Mutating a Minibinder Against a MoaF-like Domain

The target is a MoaF-like domain-containing protein from Gammaproteobacteria: MRSIFLFALALSGALSGCQNLPAHAGSSLADTDVFPATGHIYRVDFGSGNAFDIDFTSDHSMTFTKLQPPSRGQVETIRFDHRRIREGLYLVRWQEADRTTVVHLEDFARERVYTHITRPDGSFFSGESTLTRVH

The starting binder has 74 residues: MRELMTVEVGKFTLRVYDLGNGDLKAEVYFNGVKIKEATNLTEEEKEDIFSLPMSDNIAEQALKIIRKILKKPQ

Structure prediction before any mutation:
Amino acid sequence: MRSIFLFALALSGALSGCQNLPAHAGSSLADTDVFPATGHIYRVDFGSGNAFDIDFTSDHSMTFTKLQPPSRGQVETIRFDHRRIREGLYLVRWQEADRTTVVHLEDFARERVYTHITRPDGSFFSGESTLTRVH
Amino acid sequence: MRELMTVEVGKFTLRVYDLGNGDLKAEVYFNGVKIKEATNLTEEEKEDIFSLPMSDNIAEQALKIIRKILKKPQ
Repeated sequence: MRSIFLFALALSGALSGCQNLPAHAGSSLADTDVFPATGHIYRVDFGSGNAFDIDFTSDHSMTFTKLQPPSRGQVETIRFDHRRIREGLYLVRWQEADRTTVVHLEDFARERVYTHITRPDGSFFSGESTLTRVH
Repeated sequence: MRELMTVEVGKFTLRVYDLGNGDLKAEVYFNGVKIKEATNLTEEEKEDIFSLPMSDNIAEQALKIIRKILKKPQ
């Protein structure tokens, strides 16, 4: 929502290309500095221990570990992208070595993740799981 | 009742709901039309479902589950 000011403060930016006194440049500086999961390990659990652990080793690199058969103990280190949607809510995505594509909507405040997985086998999966910090 | 997961493979869709206390409902759709639903799933069927996103081949696992659900008596 554009801000409207009594003395035409906010109006000029909106008219000239959506650049005015929204504090987005200032507020986005804190978000671009640190992804909040960096340095921590999170567990994504789909039920009954069918889970991944994700070690966010940097704000663009992670190592995940499968916790259940058939691939229990499998690790993969990948590059990911993230985007803050709002405080505590991030869109995170990556592609795995086998070209599986994963999109997470990570809700750190509610400890939930909404997962979409597209695989080379032609399947298109979506599901909701818990997202808990384990380290 | 909460939707737990959905998987599409070809023209099939498997939709799974958490009924609470560990019970599940599975619905199978073909071309967008529900052709079967089932409750009172066995422990093996539930484990097949919970392990689905971890499977090396989600399509094969989903079709396996779908076939099991389609064979269940009403």

The site consists mostly of strands. The binder's first strand pairs, backbone to backbone, with target Phe124, Ser126 and Glu128. Its first helix lies against target Phe46, Phe125 and the stretch from Gly47 to Phe52, while a loop and the second helix meet target Arg119, Asp121 and Ser123. All structures here are models, and all effects on binding are predictions drawn from them, not measurements. Each variant mutates the current lead, initially the starting binder.

We begin in the first helix with p.Glu47Asn and p.Ser51Ala, and the variant ranks better. Binder Glu47 only grazes target Ser48 and Asn50, whereas the shorter, neutral asparagine hydrogen-bonds to Asn50. Binder position 51 stays marginal. The new bond is a plausible source of the gain, though neither mutation is tested alone. Both are carried forward.

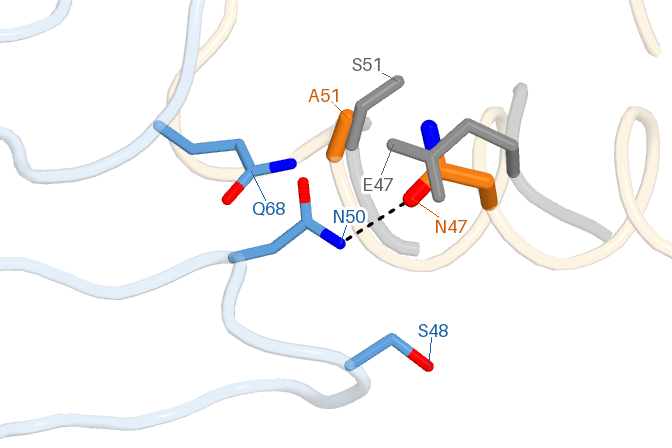
Mutations p.Glu47Asn and p.Ser51Ala near target Ser48, Asn50 and Gln68, with old side chains gray, new ones orange and target residues blue. Dashes in these pictures mark polar contacts in a single prediction; the description keeps to bonds found in a majority of the models.

In the same helix, p.Phe50Trp with p.Pro53Val ranks far worse. Valine keeps proline's contacts with target Phe46 and Phe125, but tryptophan trades target Asn50 for Ser48, and binder Asn47 loses its hydrogen bond. The larger ring, or the loss of proline's rigidity, may shift the helix.

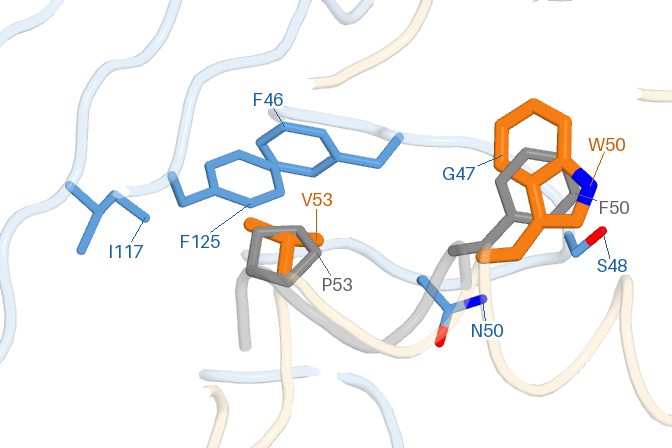
Mutations p.Phe50Trp and p.Pro53Val with target Phe46, Gly47, Ser48, Asn50 and Phe125.

Combining p.Asn47Met with p.Ala59Leu also gives a far worse ranking. Methionine rests against target Ser48 and gives up the bond to Asn50. In the second helix, leucine still touches target Asp121, but the backbone hydrogen bonds to it from binder positions 58 and 59 disappear. Hydrophobic bulk seems a poor exchange for these polar interactions.

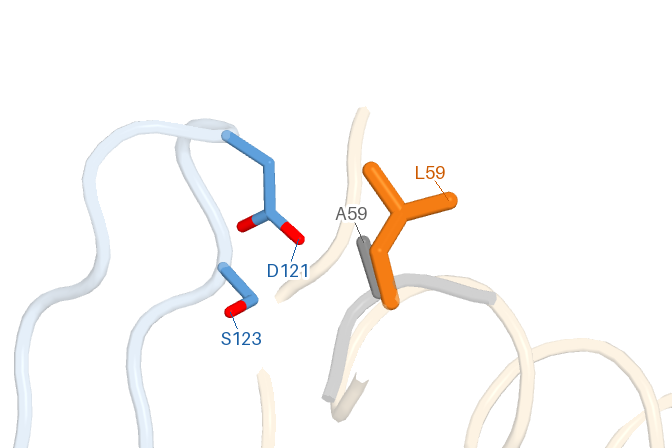
Mutation p.Ala59Leu beside target Asp121 and Ser123.

The variant carrying p.Leu4Thr and p.Phe50Ser ranks worse. Threonine preserves the strand's backbone bond to target Glu128. Serine hydrogen-bonds to the backbone of target Phe46 and stays against Gly47 and Asn50, but probably cannot replace the surface that phenylalanine buries.

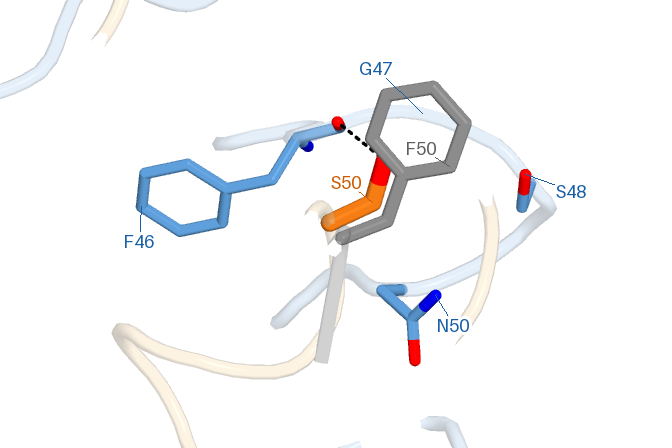
Mutation p.Phe50Ser with target Phe46, Gly47, Ser48 and Asn50.

Two strand mutations, p.Val7Ala and p.Glu8Met, together rank worse. Methionine maintains glutamate's backbone pairing and packing with target Phe124, but alanine hardly reaches Phe125, which valine covers. Binder positions 58 and 59 also lose their backbone bonds to target Asp121. New contacts from the first helix apparently do not compensate.

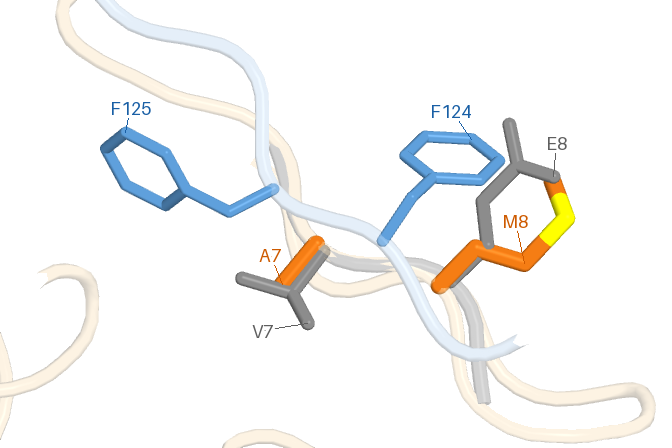
Mutations p.Val7Ala and p.Glu8Met opposite target Phe124 and Phe125.

With p.Arg2Trp and p.Phe50Leu, the ranking is about the same, and the current lead stays. Removing binder Arg2 sacrifices a salt bridge to target Glu128 but also removes a like charge near target Arg112, effects that may cancel. Leucine retains target Gly47 and Asn50 without Phe46, suggesting that a sizeable aliphatic group can serve here.

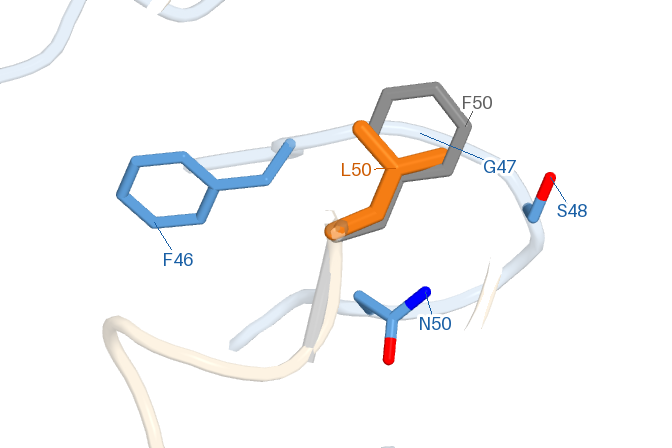
Mutation p.Phe50Leu near target Phe46, Gly47, Ser48 and Asn50.

Placing p.Thr6Phe and p.Val7Trp in the strand makes the design rank far worse. Phenylalanine adds packing with target Phe124 and Ser126, and tryptophan spans Phe124 and Phe125. However, binder Glu8 and Val9 lose their packing, and Ile58 loses its bond to target Asp121. Large rings may gain local contact by displacing their neighbours.

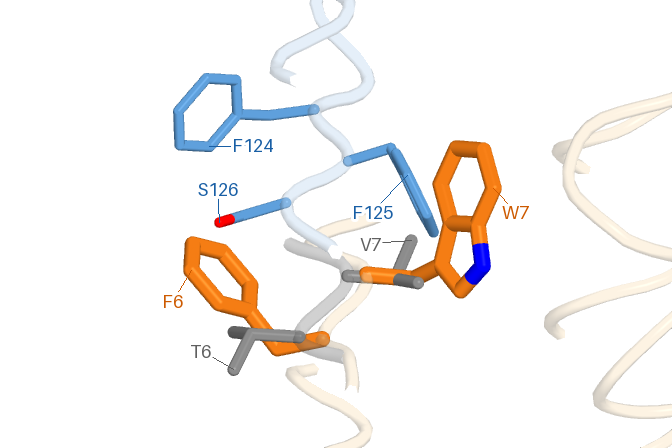
Mutations p.Thr6Phe and p.Val7Trp against target Phe124, Phe125 and Ser126.

The pair p.Val9Ile and p.Asn57Met leaves the ranking essentially unchanged and is not kept. Isoleucine only brushes target Ser123, where valine sits snugly, and loop position 57 remains at the fringe of target Asp121. Both positions appear peripheral.

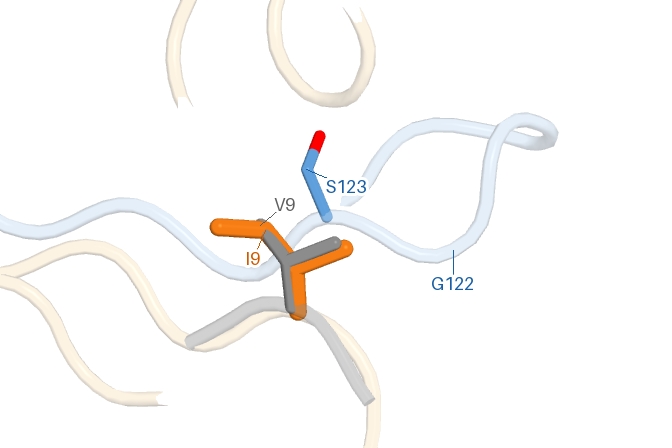
Mutation p.Val9Ile beside target Gly122 and Ser123.

Next come p.Met54Leu and p.Ile58Met, one in each helix, and the variant ranks better. Leucine keeps methionine's contacts with target Asn50, Ala51 and Phe52 and adds Phe46. Methionine at 58 keeps target Arg119 and Ser123 and extends to Phe125. The backbone bonds to target Lys66 and Asp121 survive. Reaching further aromatic surface without sacrificing polar contacts probably explains the gain, though the shares are unknown. Both mutations join the current lead.

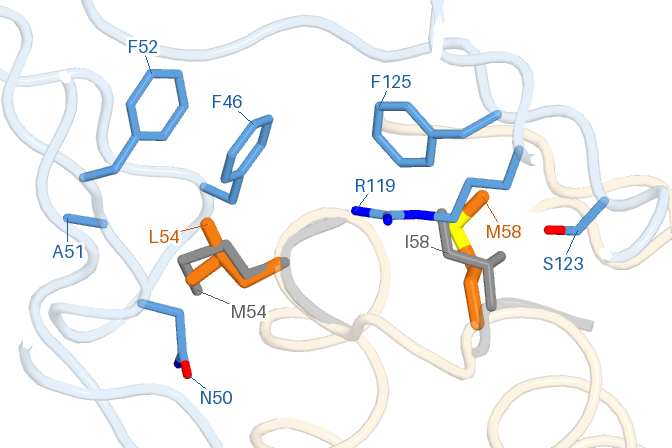
Mutations p.Met54Leu and p.Ile58Met among target Phe46, Asn50, Ala51, Phe52, Arg119, Ser123 and Phe125.

Introducing p.Val7Lys and p.Leu54Pro yields a far worse ranking. The model cannot place this binder reliably, so there are no new contacts to interpret. On general grounds, lysine brings a charge where valine meets target Phe125, and proline could distort the helix while giving up leucine's reach.

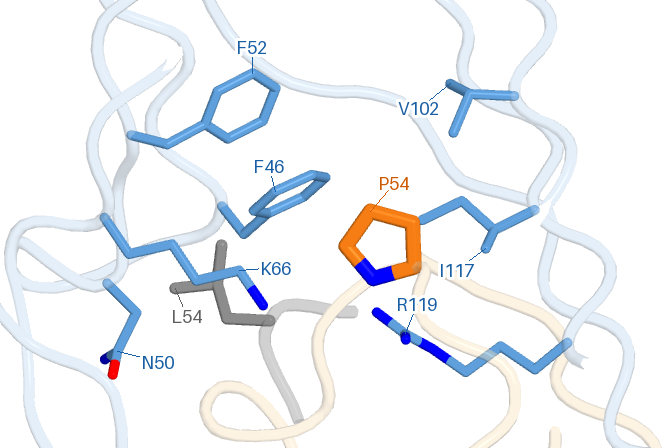
Mutation p.Leu54Pro, overlaid on the earlier design's pose, near target Phe46, Asn50, Phe52 and Lys66.

A variant with p.Asn47Lys and p.Leu54Ile ranks worse. Lysine finds no stable partner to replace target Asn50. Isoleucine retains target Phe46 and Asn50 and picks up Gln68, but loses Ala51, Phe52 and the backbone bond to Lys66. Binder Phe50 and Met58 lose contacts too. Branching close to the backbone may suit position 54 poorly.

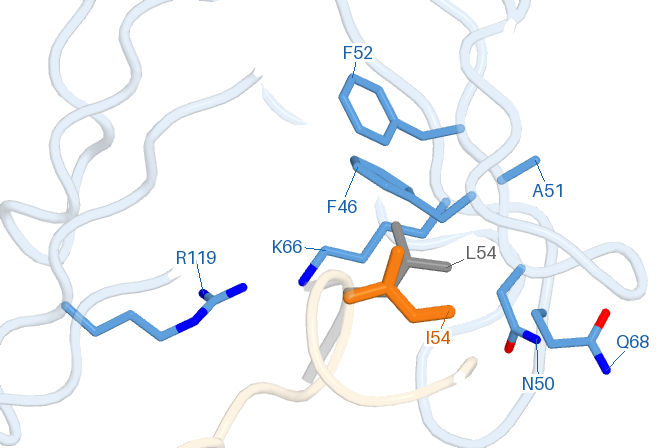
Mutation p.Leu54Ile with target Phe46, Asn50, Ala51, Phe52, Lys66 and Gln68.

Together, p.Glu8Asn and p.Ala59Val rank worse. Asparagine keeps the strand pairing but no longer lies against target Phe124. Valine makes only glancing contact with target Asp121, and binder positions 58 and 59 both lose their bonds to it. As with leucine, a branched side chain may hinder the helix's close approach.

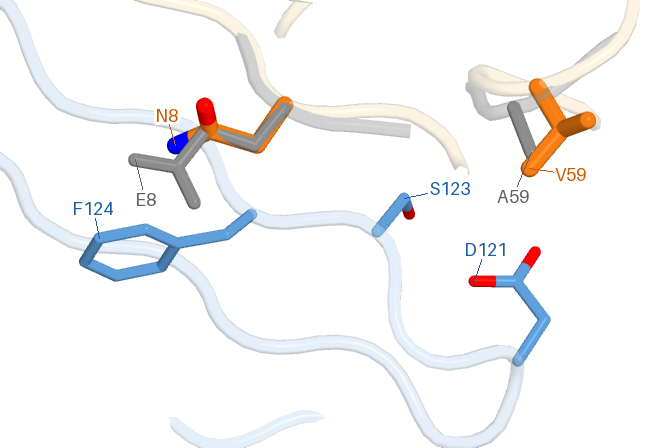
Mutations p.Glu8Asn and p.Ala59Val near target Asp121, Ser123 and Phe124.

For p.Phe50Val with p.Asp56Glu, the result is a worse ranking. In the current lead, binder loop residue Asp56 forms salt bridges with target Lys66 and Arg119. Glutamate has the same charge but hydrogen-bonds to target Gln74 instead, so length seems to matter. Valine loses target Phe46, as the tolerated leucine does, which points toward the lost bridges, although valine's smaller size may contribute.

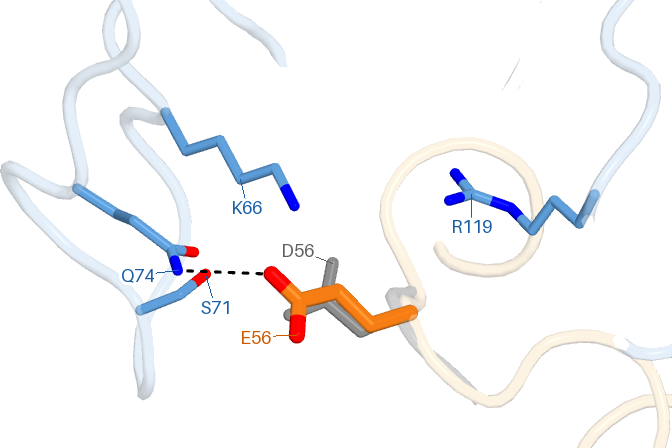
Mutation p.Asp56Glu among target Lys66, Ser71, Gln74 and Arg119.

The combination of p.Asp56Ala and p.Met58Phe ranks worse as well. Alanine cannot form the salt bridges. Phenylalanine adds target Phe124 to methionine's packing partners, but binder positions 58 and 59 release target Asp121, and binder Val7 leaves Phe125. The rigid ring may fit less easily than a flexible chain.

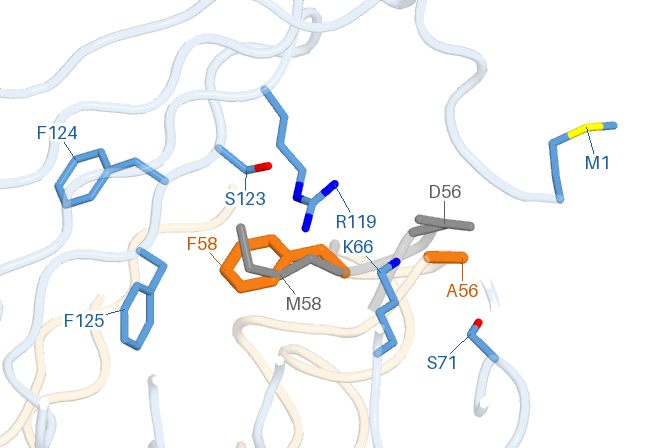
Mutations p.Asp56Ala and p.Met58Phe with target Lys66, Arg119, Ser123, Phe124 and Phe125.

With p.Pro53Trp and p.Ala59Gln, the design ranks far worse. Glutamine preserves the interactions with target Asp121, so suspicion falls on tryptophan. It spreads toward target Thr115 and Gly127 through Ser129, but the backbone bond to Arg119 is lost. Binder Asn47 and Leu54 also lose their hydrogen bonds, as though the first helix were pushed out of place.

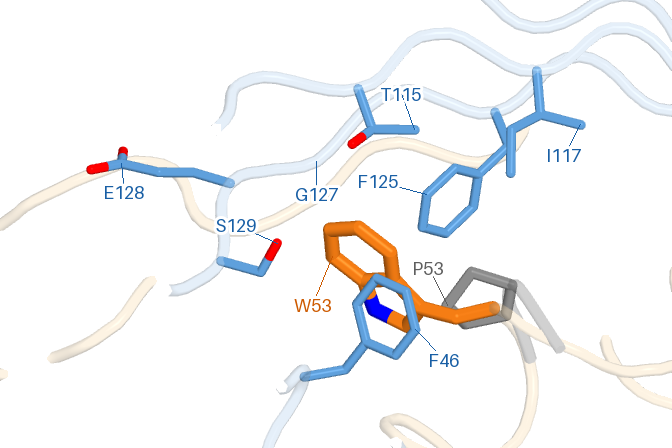
Mutation p.Pro53Trp with target Phe46, Thr115, Phe125 and Gly127 through Ser129.

The mutations p.Glu8Asp and p.Phe50Tyr rank about level with the current lead and are not adopted. Aspartate keeps the backbone pairing with target Phe124 while losing side-chain packing, which therefore appears dispensable. Tyrosine preserves phenylalanine's contacts and adds target Ser48, without evident benefit.

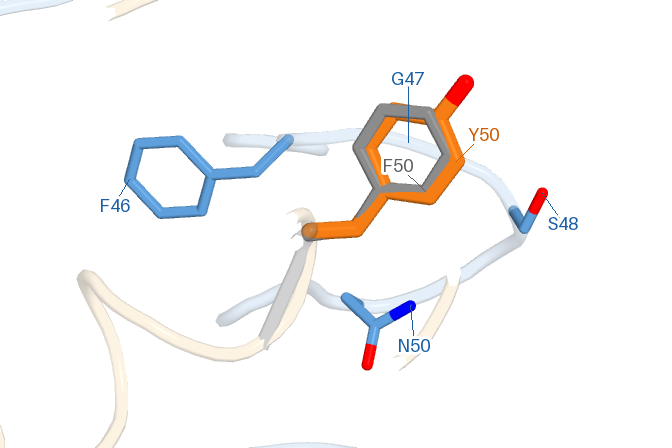
Mutation p.Phe50Tyr beside target Phe46, Gly47, Ser48 and Asn50.

The best design overall carries p.Glu47Asn, p.Ser51Ala, p.Met54Leu and p.Ile58Met. It ranks far better than the starting binder, and its interface is predicted with confidence.

Its sequence is: MRELMTVEVGKFTLRVYDLGNGDLKAEVYFNGVKIKEATNLTEEEKNDIFALPLSDNMAEQALKIIRKILKKPQ

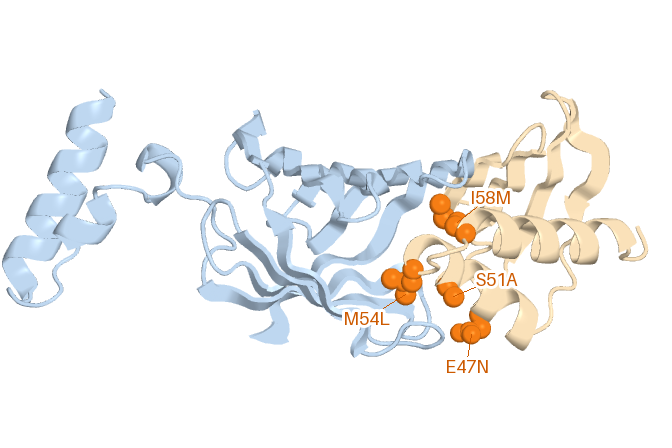
The whole final complex, with the target pale blue, the binder pale orange and side chains that differ from the start as orange spheres.

What does this target want from a binder? Because the mutations come in pairs, preferences at single positions remain inferences. The predictions favor a strand paired through binder positions 4, 6 and 8 with target Glu128, Ser126 and Phe124, with a compact hydrophobic valine at 7 against target Phe125. Around target Phe46 and Phe125, they favor proline at binder position 53, leucine at 54 and flexible methionine at 58. Binder position 50 suits phenylalanine and appears to accept leucine or tyrosine.

The favored polar groups are short: binder Asn47 for target Asn50, and binder Asp56 for target Lys66 and Arg119. Alanine at 59 leaves the second helix free to hydrogen-bond to target Asp121. The predictions argue against tryptophan at binder positions 7, 50 and 53, small residues at 50, alanine or lysine at 7, proline or isoleucine at 54, and branched hydrophobic residues at 59. Added packing is favored where it leaves the existing hydrogen bonds and salt bridges in place.